# Shaping a nanobody against an NAD(P)-binding protein

A methionine projects from a helix of the target, an NAD(P)-binding domain-containing protein from the Terrabacteria group, and meets several side chains of the starting nanobody. The rest of the site mixes arginines and acidic residues with a patch of phenylalanines and prolines.

Target sequence: MVSLEIQEDQMINVLVLGATGRTGRLIIDELIKQDSVQILAGLRKESDKARLAPLRKAVRSTVIDIEDEGKLQRVLHDHDIDIVVQAIRLREDIPDDALVQLEQRLRQAFPFSKEFRIVTVGGAGALRLENGQRFWETDCFPAMTLPRGAAHAKLRDYLEESSLKDSWTYLIPPPVYRPDGNRTGSYQRHSPTMAEDFFLKKEISYADFALAVADAVVKEWRGTYLISI

Starting nanobody: QVQLVESGGGLVQAGDSLRLSCAASGRTLSIINNGWFRQAPGKERERVASIDRVDDITDYADSVKGRFTISRDNAKRTLYLQMNTLKPEDTAVYYCAAQENVLTEYWGQGTQVTVSS

The structures and binding effects described here are predictions, and none has been measured. Each candidate is made from, and compared with, the best design so far, called the template. Numbering runs sequentially along each chain rather than following an antibody scheme.

## 1. What does D55→G do in CDR2?

It brings a large predicted loss. The binder's D55 rests against the target's G21, hydrogen-bonds to the backbone of R22 and forms a salt bridge with R51. Glycine has no side chain for these jobs and may also loosen the loop, though the candidate's placement is too uncertain to confirm either cause.

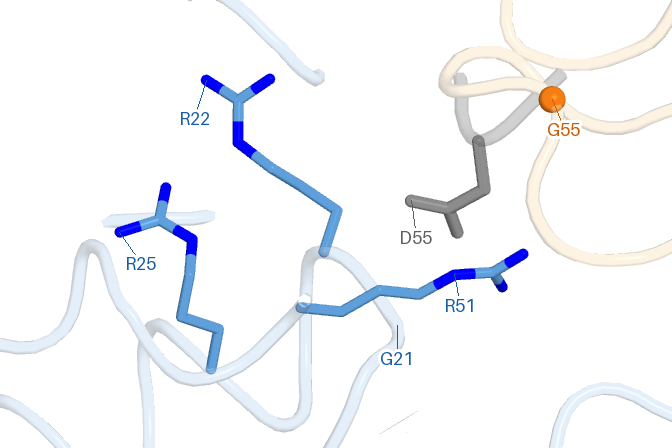
D55→G near the target's G21, R22, R25 and R51, with the old side chain gray, the new residue orange and the target's residues blue. In every panel, a dashed line is a polar contact in that particular model; some don't hold up in repeat predictions, and the text doesn't count them.

## 2. How does D52→E fare?

The result is a predicted loss. In CDR2, D52 lies against the target's R89 and pairs with its charge. Glutamate stays negative but is one carbon longer, so reach may matter here along with charge.

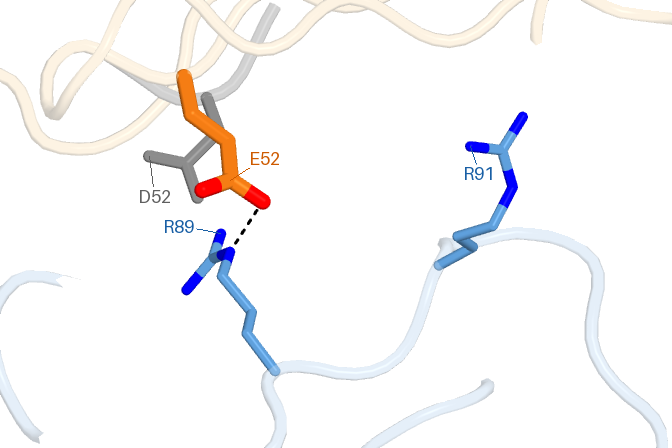
D52→E beside the target's R89 and R91.

## 3. What follows from D59→Q?

A loss is predicted. D59, at the end of CDR2, hydrogen-bonds to the backbone of the target's E92. The longer, neutral glutamine may fail to reproduce that geometry, but its contacts cannot be read reliably.

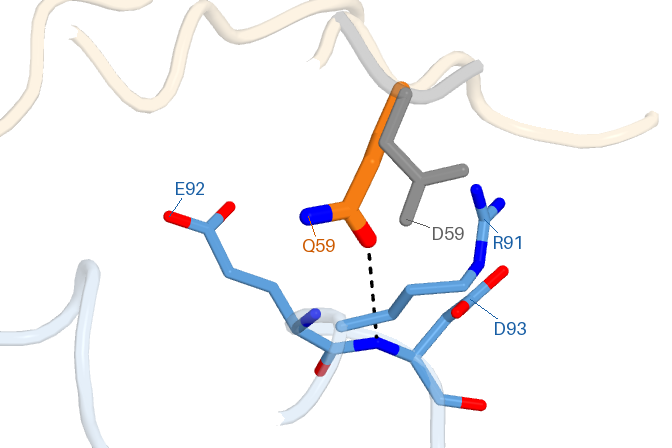
D59→Q with the target's R91, E92 and D93.

## 4. What happens with A98→I in CDR3?

This candidate shows a predicted loss. A98 only grazes the target's methionine, M144, so the contacts explain little. Branched isoleucine might disturb the base of the loop.

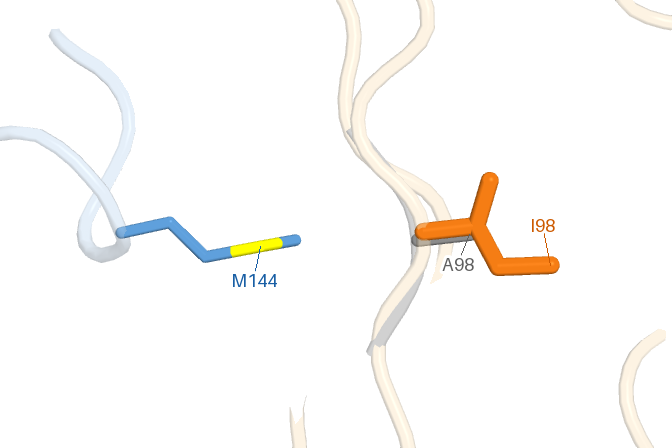
A98→I next to the target's M144.

## 5. How does N33→Q + V54→K compare?

Together the mutations give a predicted loss. N33 in CDR1 hydrogen-bonds to the target's R89 and touches M144. V54 in CDR2 sits against the target's R22 and P179, and its backbone hydrogen-bonds to R22. Glutamine may overshoot its partner, and lysine would bring positive charge near an arginine, but the two effects cannot be separated.

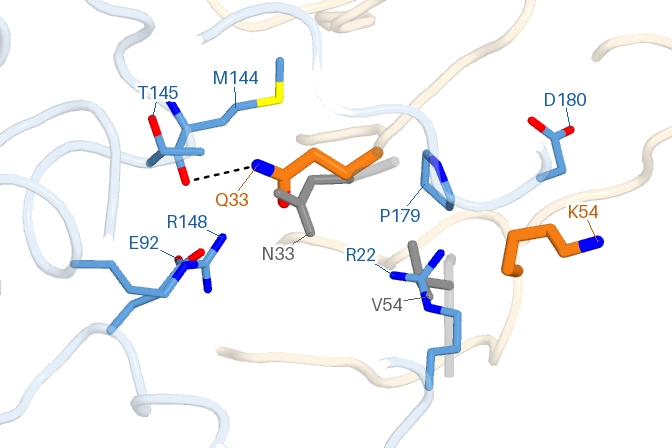
N33→Q + V54→K among target residues including R22, M144 and P179.

## 6. What comes of G35→N + S50→N?

The predicted loss is large. G35 in CDR1 just brushes the target's M144, as S50 in CDR2 does the target's E92. Both residues are small, and two asparagines could crowd this face of the nanobody. No dependable model of the complex shows whether they do.

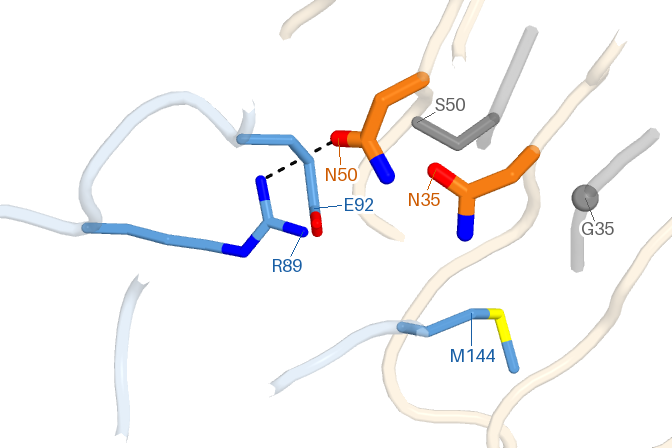
G35→N + S50→N with the target's R89, E92 and M144.

## 7. Where does N33→L + D59→N lead?

It leads to a large predicted loss. Leucine cannot make N33's side-chain hydrogen bond to the target's R89, while asparagine removes the charge from the residue that meets the target's E92 backbone. Either could contribute. The starting nanobody remains the template.

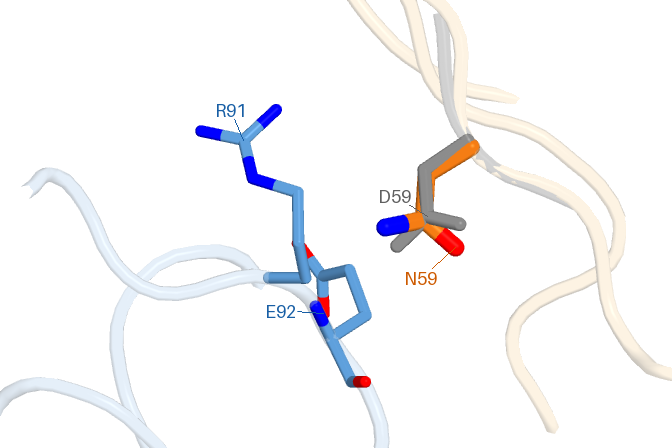
D59→N near the target's R91 and E92, with the candidate laid onto the template's pose.

## 8. What is the effect of A97→N?

A large predicted gain makes this the new template. At the base of CDR3, both alanine and asparagine contact the target's M144. The larger side chain may fit the methionine more closely, although it adds no hydrogen bond to the target.

Elsewhere, contacts disappear: the binder's V102 leaves the target's P142, and the binder's E105 loses its packing against A143 and its hydrogen bond to the M144 backbone. The contacts alone therefore do not explain so large a gain.

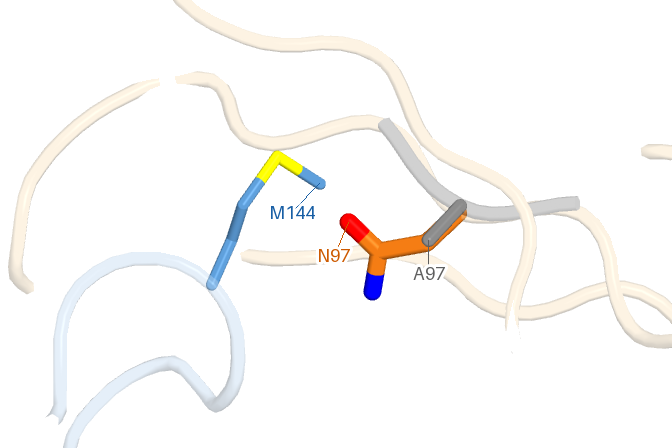
A97→N beside the target's M144.

## 9. What does T58→S change?

It yields a predicted gain, and S58 joins N97 in the template. This CDR2 mutation removes a methyl group and keeps the hydroxyl. Neither residue touches the target consistently, so the contacts offer no explanation.

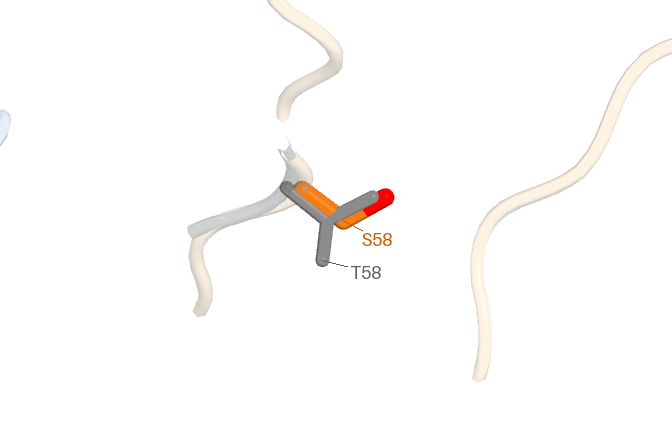
T58→S, with no target residue close enough to draw.

## 10. How does I31→E play out in CDR1?

Here the prediction is a large loss. I31 has no lasting contact with the target, so the cause is unclear. Replacing a hydrophobic side chain with a charged one might unsettle the loop, whose I32 and N33 do reach the target.

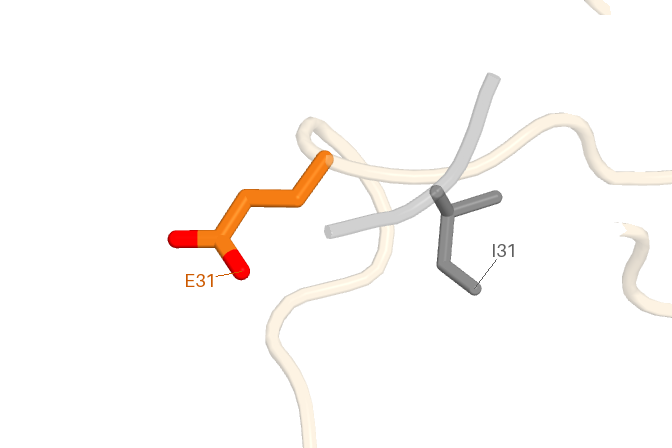
I31→E laid onto the template's pose, with no target residue near enough to draw.

## 11. What about N33→F + S50→R?

The pair produces a large predicted loss. Phenylalanine puts a bulky ring in place of the amide that bonds to the target's R89. Arginine adds length and positive charge where S50 only skims the target's E92 and M144. Crowding is plausible, but neither mutation can be singled out.

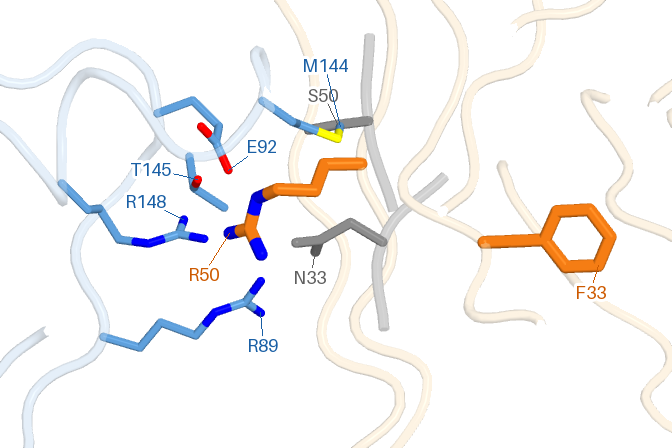
N33→F + S50→R among the target's R89, E92, M144, T145 and R148.

## 12. What does N33→R do on its own?

It causes a large predicted loss. A compact hydrogen-bond partner for the target's R89 becomes a long side chain of like charge. Repulsion may contribute, but the glutamine, leucine and phenylalanine candidates also lost ground, albeit with second mutations. A need for asparagine's particular size and polarity would fit them all.

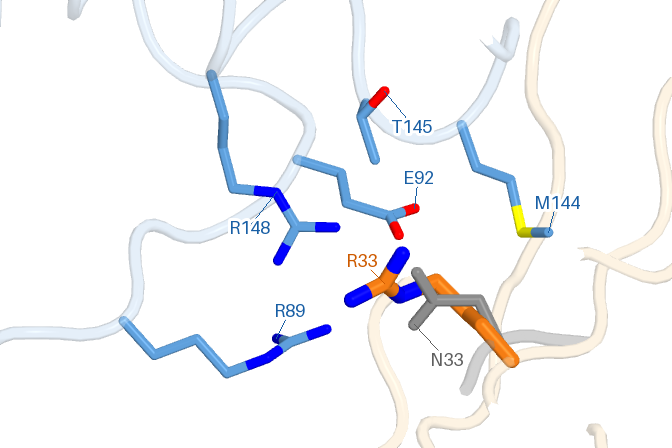
N33→R with target residues including R89, M144 and R148.

## 13. How does the template respond to D52→L?

The outcome is a large predicted loss. Leucine branches much as aspartate does but cannot form a salt bridge with the target's R89. Taken with the glutamate result, this suggests that the position needs both negative charge and short reach.

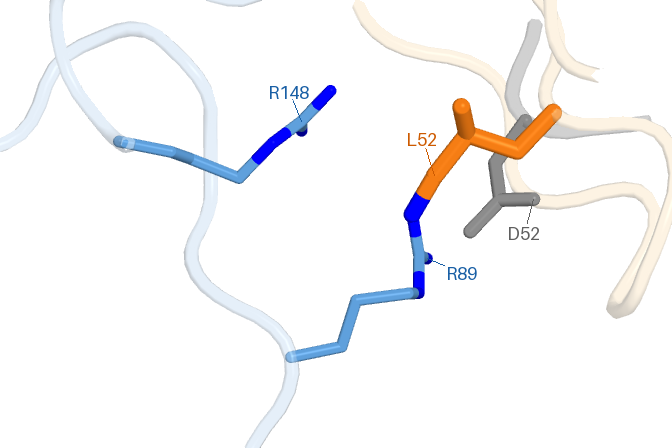
D52→L near the target's R89 and R148.

## 14. What results from N33→Q + E105→W?

A large loss is predicted. E105 in CDR3 lies against the target's P142 and hydrogen-bonds to the backbone of A143, an arrangement that tryptophan is unlikely to preserve. Glutamine may also disturb the bond to the target's R89, so the cost of each mutation is unknown.

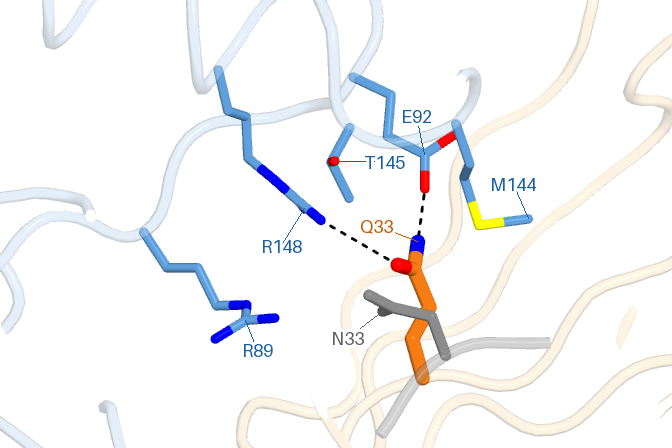
N33→Q with the target's R89, E92, M144, T145 and R148.

## 15. How does I57→E + V102→L turn out?

This candidate delivers a predicted gain, and both mutations are kept. In CDR2, I57 has no stable target contact, whereas E57 forms salt bridges with the target's R44 and R51.

In CDR3, L102 retains valine's contacts with the target's F135, F141 and P175, including the backbone-to-backbone hydrogen bond with P175. It also reaches A124, P142 and T145. An acid suits the arginine pair and a longer hydrophobic side chain suits the largely nonpolar patch, but either or both could account for the gain.

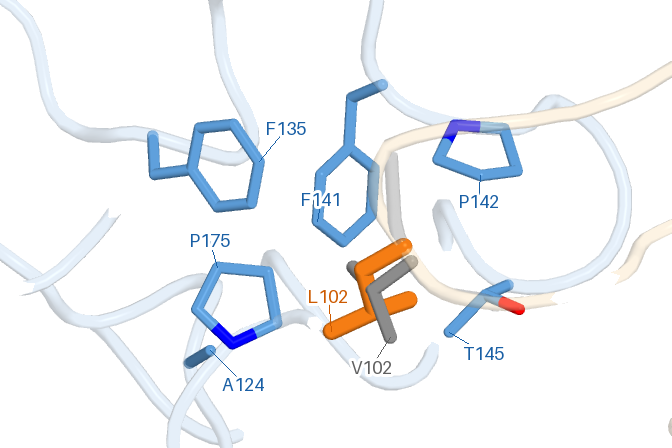
V102→L among the target's A124, F135, F141, P142, T145 and P175.

## What this target wants from a binder

The best design carries I57→E + T58→S + A97→N + V102→L. It shows a large predicted gain over the start, and its interface is modelled with confidence.

Final nanobody: QVQLVESGGGLVQAGDSLRLSCAASGRTLSIINNGWFRQAPGKERERVASIDRVDDESDYADSVKGRFTISRDNAKRTLYLQMNTLKPEDTAVYYCNAQENLLTEYWGQGTQVTVSS

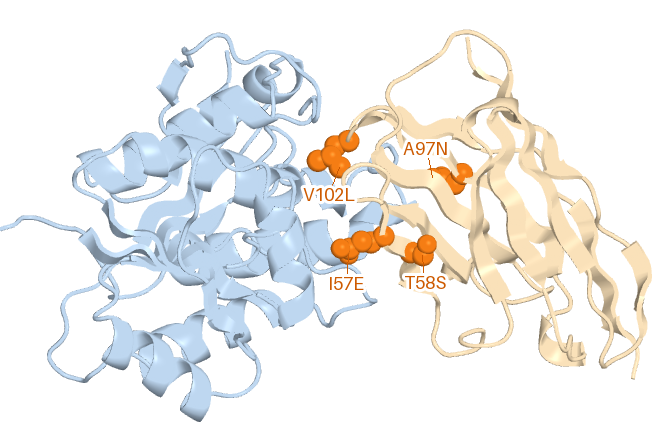
The final complex, with the target pale blue, the binder pale orange and the mutated side chains as orange spheres.

The predictions favor a close fit around the target's M144, supplied by the binder's N33, F37, S50 and N97. Asparagine at 97 is the one mutation with a large predicted gain on its own. The target's phenylalanines and prolines suit hydrophobic partners such as the binder's L102 and L103.

Toward the target's arginines, the predictions favor acidic and compact polar side chains: N33 and D52 for R89, and E57 for R44 and R51. The binder's D55 still meets G21 and the R22 backbone, although its salt bridge with R51 is absent from the final model. Aspartate is preferred to glutamine at binder position 59, and serine to threonine at 58.

The predictions argue against stripping the side chain from the binder's D55, lengthening or neutralizing D52, enlarging N33 or A98, and making I31 acidic. Extra bulk at 35, 50 or 105 and positive charge at 54 also look unfavorable, though that evidence comes only from paired mutations.